Nanobody swaps against a Vibrio antibiotic biosynthesis monooxygenase

Target, antibiotic biosynthesis monooxygenase from Vibrio: MTTLYVTAGLVLSSERPRQEVLAAMRQLTQATLTEPGCVSFEFLAHHADPSRFTLWERWDSEAALDAHYHKAHTRAYLSQGWTRIESLHKHYSLTSPEA

Starting nanobody, numbered sequentially along the chain: QVQLVESGGGLVQAGGSLRLSCAASGYTDGILEMGWFRQAPGKEREGVAAMSASGSSTLYADSVKGRFTISRDKGKNTVYLQMDSLKPEDTATYYCAALIISREMRLEYQWGQGTQVTVSS

Predicted complex (target, then binder):
């Protein structure tokens, strides 16, 4: 199995207060860290732009990420439209046999 | 923003085989599943085979199980449908489909233009 890295560039797209979006992000993070195969999952606020975030993820396998998209907490989060995806990329480490 | 291009359709005698290909490009890291649907004239579009993005999970319609095999190229966004033991009732337009997470955070299907498969008796 090969560790899968995911980066997503996100921008706020909800008319709700930013603090509610942050709370939703924290709630998703706590739930996601309990999933089998989740190594790390972290929203990072951009230094100079409060409307933008980077989501930084590591998974034990692509299959673990597949399962994540089917979790009820993930689907519930996505259905709220808190952010829009500006970029989404899957990566392997340069030391991975998949590289 | 995912483009899907199918190939490999054609006319084949009953009992024969065909291999369909579907190449995805563009926003491919948003793909959650890829698969094949088909539609015969006067009928509803039906699912044939699907595969998760990792390739770890597959699903087949009962009518094709054991005869059709979905597969993918590692490191490429191409899926294949190997169709063996073809029957006249497999005649249809076959569509590649990708289930994606859209930039607006919705689950959506993206469709290819379709390729015709005709099985003569």

All structures and binding outcomes here were computed, not measured.

1. The first mutant was D29→L/L32→W in CDR1. Binder D29 had rested against target H89 and K90, hydrogen-bonding to the K90 backbone, while L32 touched target Y69. It ranked far below the starting design, which remained the current lead. No reliable pose emerged; the lost hydrogen-bonding group or tryptophan's bulk could have been responsible.

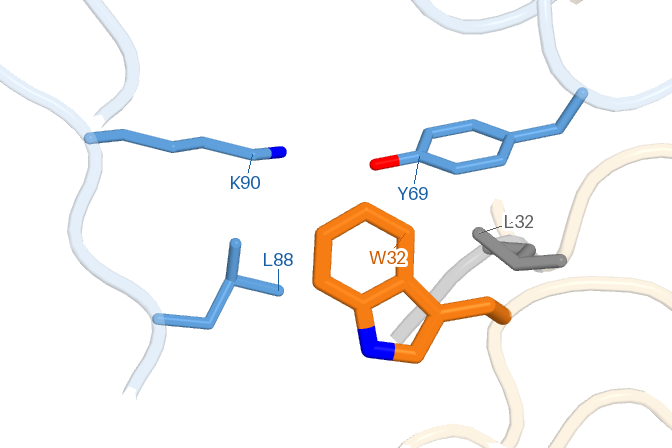
L32→W near target Y69, L88 and K90, with the old side chain gray, the new one orange and target residues blue. Only one of the repeated predictions is pictured each time, with dashes for its possible hydrogen bonds; the description keeps to bonds found in a majority of the models.

2. L32→P/S52→A changed the leucine on target Y69 and a CDR2 serine hydrogen-bonded to target D66. Predicted affinity was much lower, and the binder could not be placed with confidence. Proline may have distorted CDR1, and alanine lacked the bonding hydroxyl.

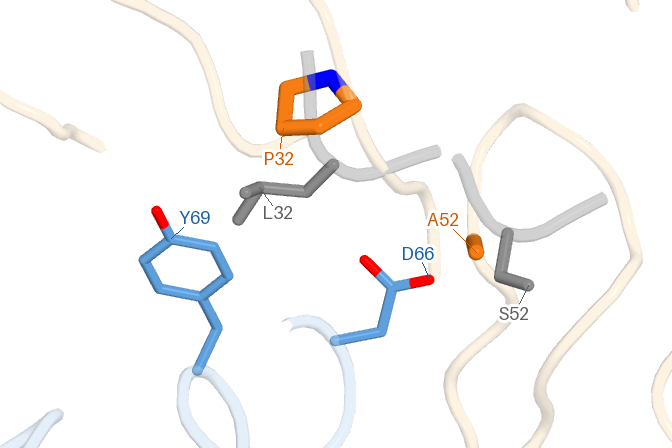
L32→P/S52→A with target D66 and Y69.

3. In S52→T/S54→M/R103→M, both serines had hydrogen-bonded to target D66, with S54 also touching target E62 and A63. CDR3's R103 had bonded to the backbone of target I85 and E86. The modelled interaction got stronger, making this the current lead. T52 kept its bond and packed against D66, M54 reached target L4 while retaining a backbone bond to D66, and M103 preserved the backbone pairing with I85. Binder E33, G55 and S56 gained contacts with target H70, D66 and A63, respectively. Extra packing plausibly helped, though no swap was isolated.

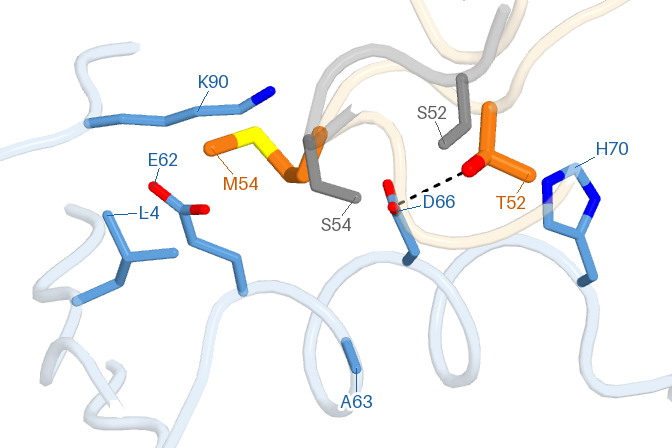
S52→T/S54→M among target L4, E62, A63, D66, H70 and K90.

4. I101→V/R106→L altered two CDR3 residues: I101 lay against target L78, and R106 had no consistent partner. This was a far poorer predicted binder. Without a dependable pose, the contacts offered no explanation.

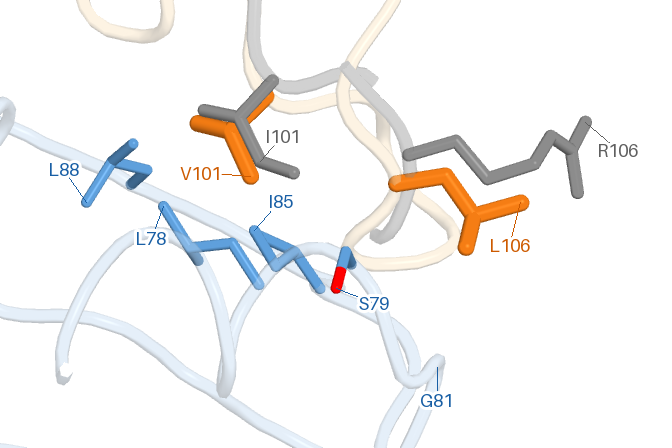
I101→V/R106→L near target L78, S79 and I85.

5. L99→E replaced a CDR3 leucine that only grazed target R75. Predicted affinity was much higher, and the mutant became the current lead. E99 formed a salt bridge with R75, so matching that positive charge was the likely benefit. Binder M54 also reached target L65, and binder M105 gained packing with target Y77 and a backbone bond to G81, although binder E33 left target H70.

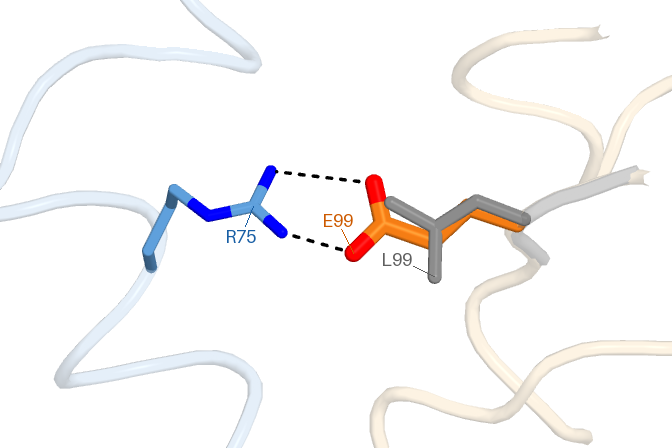
L99→E beside target R75.

6. D29→G removed the side chain that met target H89 and K90 and bonded to the K90 backbone. The modelled interaction became much weaker. Glycine only brushed target L88 and K90, binder Y27 left L88, and M105 lost its newly gained contacts. The aspartate probably anchored CDR1 to this target strand.

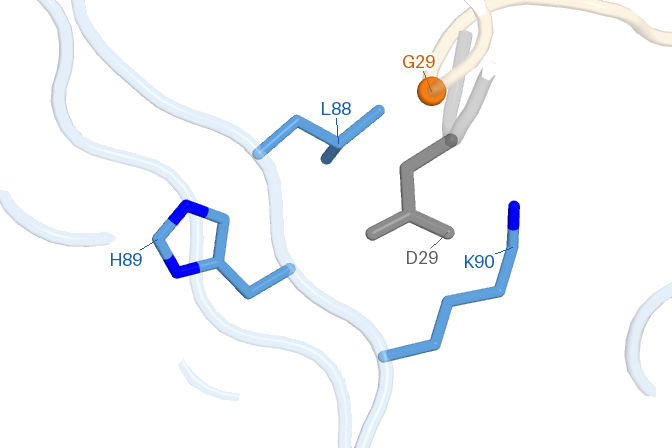
D29→G with target L88, H89 and K90.

7. E99→D/R106→G shortened the glutamate paired with target R75 and removed an arginine that skimmed target L78 and S79. The mutant ranked far lower and gave no trustworthy pose. Aspartate may have fallen short of R75, or glycine may have loosened CDR3.

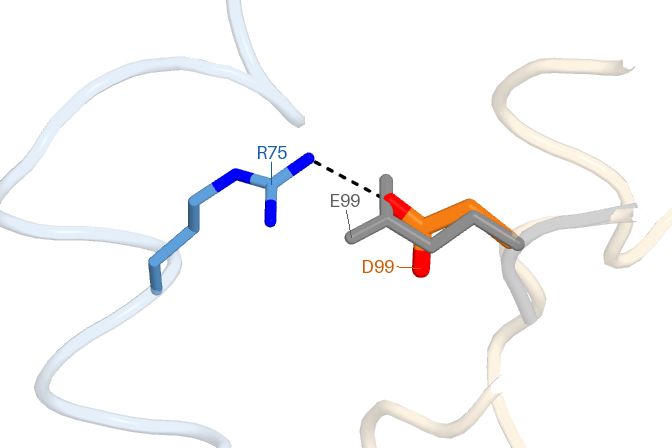
E99→D beside target R75.

8. D29→Y/G55→N/I101→L involved all three CDRs. D29 had held target H89 and K90, the G55 backbone had bonded to target D66, and I101 had touched target L78. Predicted affinity fell sharply. The pose was unresolved; losing D29 was a plausible cause given mutant 6, though the other swaps could have contributed.

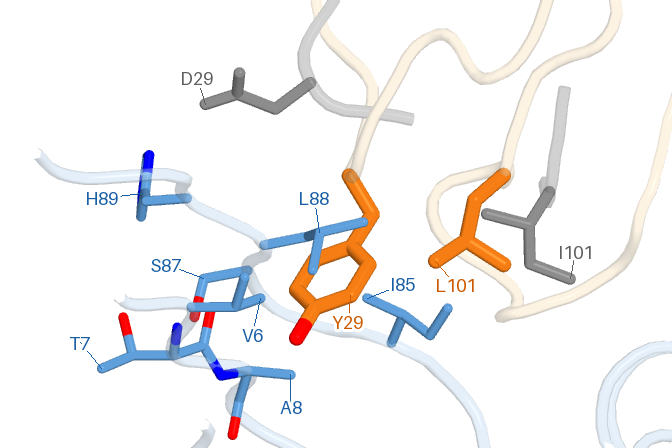
D29→Y/I101→L laid onto the earlier design's pose, near target V6, I85, L88 and H89.

9. Y27→D replaced a CDR1 tyrosine lying against target L88. The ranking hardly moved, and the swap was not kept. D27 made no lasting contact, suggesting that the tyrosine's packing had contributed little.

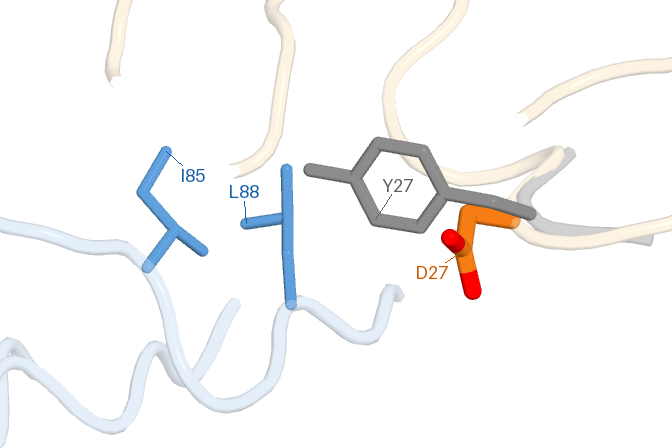
Y27→D near target I85 and L88.

10. L32→F/G55→D/R106→N changed the leucine on target Y69, the glycine bonded to target D66 and the arginine at the edge of target L78 and S79. A much poorer predicted binder resulted, with no credible pose. Crowding by phenylalanine, repulsion between binder D55 and target D66, or an altered CDR3 shape were all possible.

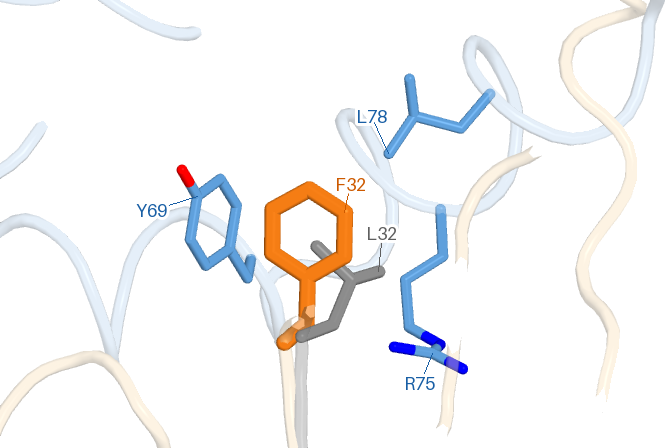
L32→F laid onto the earlier design's pose, with target Y69, R75 and L78.

11. G30→F/Y109→D swapped a CDR1 glycine that scarcely reached target L88 and a CDR3 tyrosine without a regular contact. It ranked higher and became the current lead. F30 lay across target I85, S87 and L88, while binder Y27 left L88 and D109 found no partner. Covering that largely hydrophobic strand surface seemed the likelier benefit, but the swaps were not tested separately.

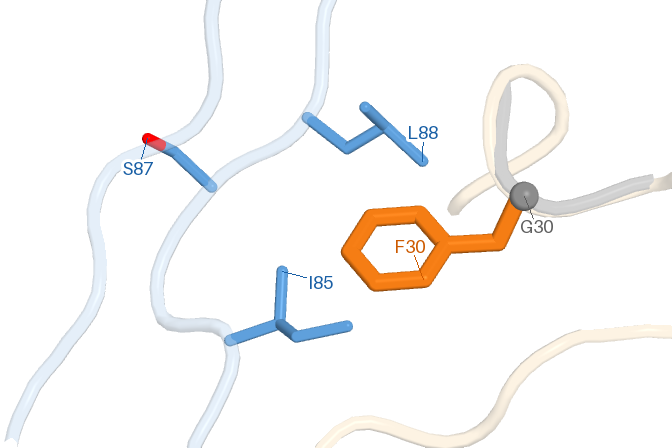
G30→F with target I85, S87 and L88.

12. I101→R put a long, charged side chain where isoleucine had met target L78. Predicted affinity was essentially unchanged, so I101 stayed. Arginine hydrogen-bonded to target Y69 and packed against Y69, I85 and L88, but its charge sat near target K90. Repulsion may have cancelled the added contacts.

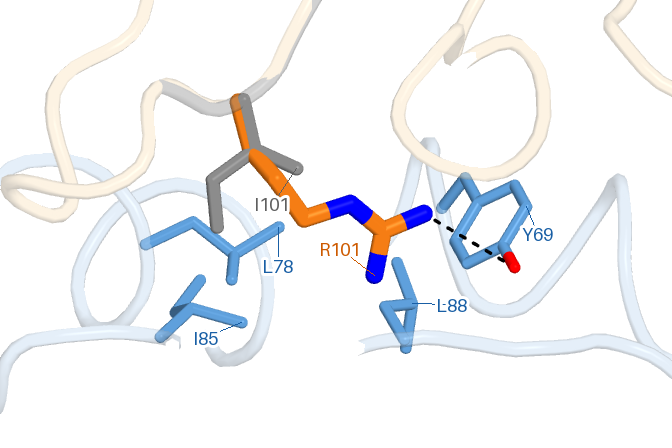
I101→R among target Y69, L78, I85 and L88.

13. T52→H replaced the threonine that bonded to target D66 and sat against D66 and H70. The modelled interaction was far weaker. Histidine kept those contacts, but neighboring binder A53 lost its backbone bond to D66. The larger ring perhaps pushed CDR2 out of its close fit.

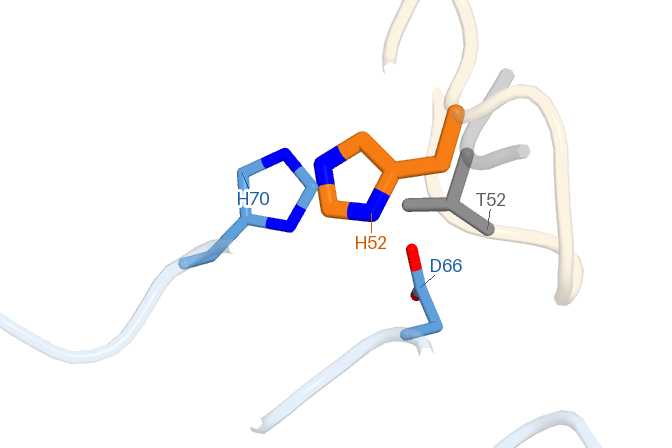
T52→H with target D66 and H70.

14. A53→K/E99→K put lysines in place of the alanine whose backbone bonded to target D66 and the glutamate paired with target R75. It ranked far below the current lead, and its placement was uncertain. Charge reversal opposite R75 probably hurt, though K53 might also have disturbed CDR2.

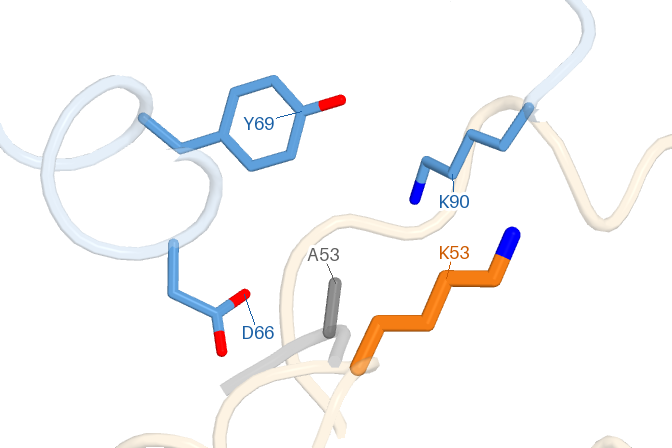
A53→K laid onto the earlier design's pose, near target D66, Y69 and K90.

15. In E104→N/M105→G, binder E104 had formed a salt bridge with target R84. M105 had nestled among target Y77, L78, G81, W82, T83 and I85, with a backbone bond to G81. The mutant ranked about level and was not carried forward. Both new residues made only glancing contacts. Binder R106 reached target Q80, albeit near positively charged target R16, and binder D29 reached target L88. The contacts did not explain why so much could be lost so cheaply.

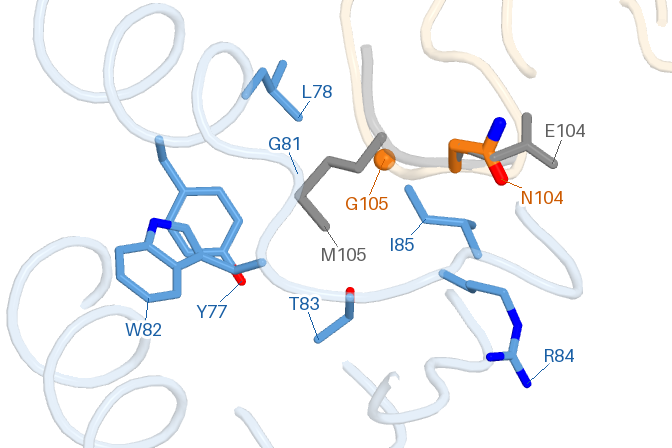
E104→N/M105→G with target Y77, L78, G81, W82, T83, R84 and I85.

16. S102→G changed a CDR3 serine in only faint contact with target I85. Predicted affinity was far lower. Glycine just reached target L78, while the backbone bonds from binder M103 to target I85 and binder A53 to target D66 disappeared. Serine may have mattered by holding the loop in shape.

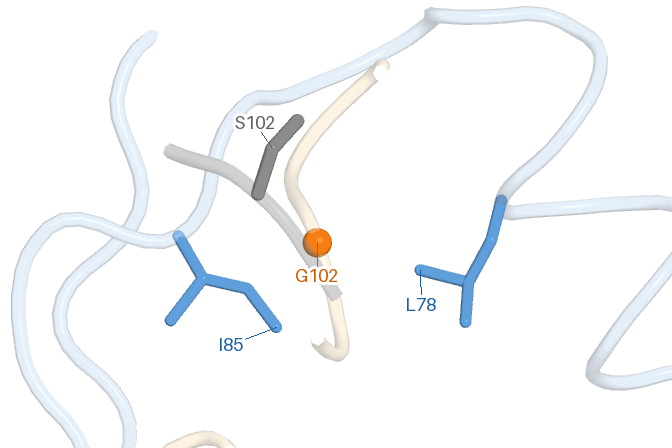
S102→G near target L78 and I85.

17. T52→R/M105→Y enlarged the threonine on target D66 and H70 and the methionine lodged beside target Y77, L78 and I85. The modelled interaction weakened greatly. R52 formed a salt bridge with D66 and Y105 reached target L10, but the backbone bond to target G81 vanished. Binder D29 lost target H89 and its side-chain bond to K90, and F30 left target I85. The added bulk may have shifted the binder, consistent with mutant 13, though neither swap was isolated.

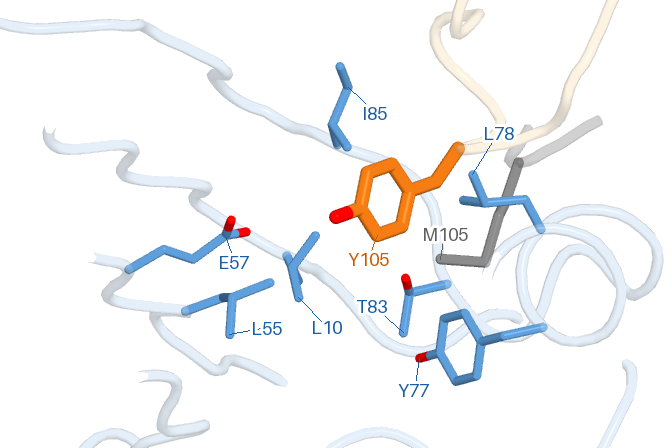
M105→Y among target L10, Y77, L78, T83 and I85.

The best design was mutant 11, a far better predicted binder than the start, carrying G30→F/S52→T/S54→M/L99→E/R103→M/Y109→D: QVQLVESGGGLVQAGGSLRLSCAASGYTDFILEMGWFRQAPGKEREGVAAMTAMGSSTLYADSVKGRFTISRDKGKNTVYLQMDSLKPEDTATYYCAAEIISMEMRLEDQWGQGTQVTVSS

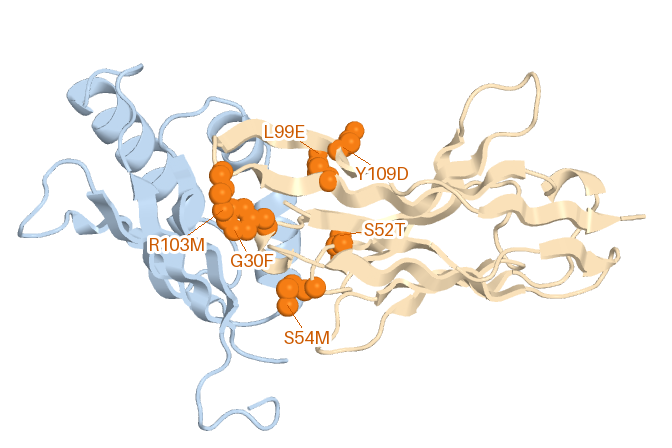
The final complex, with the target pale blue, the binder pale orange and side chains differing from the start as orange spheres.

The predictions most clearly favored glutamate at binder position 99 opposite target R75, aspartate at 29 against the target K90 backbone, and serine over glycine at 102. Around target D66, they favored a compact hydroxyl-bearing residue at binder 52 and intact CDR2 backbone bonds. Hydrophobic binder F30 over target I85 and L88, and M54 beside target L4 and L65, also looked useful, although each arrived with other swaps. Binder positions 27, 101, 104 and 105 each tolerated a substantial change despite their contacts. The predictions argued against removing D29, putting a bulky residue at 52 or making 102 glycine. Every mutant that altered binder L32, G55 or R106, or replaced E99, also ranked far lower, but always with accompanying swaps, so those cautions were less certain.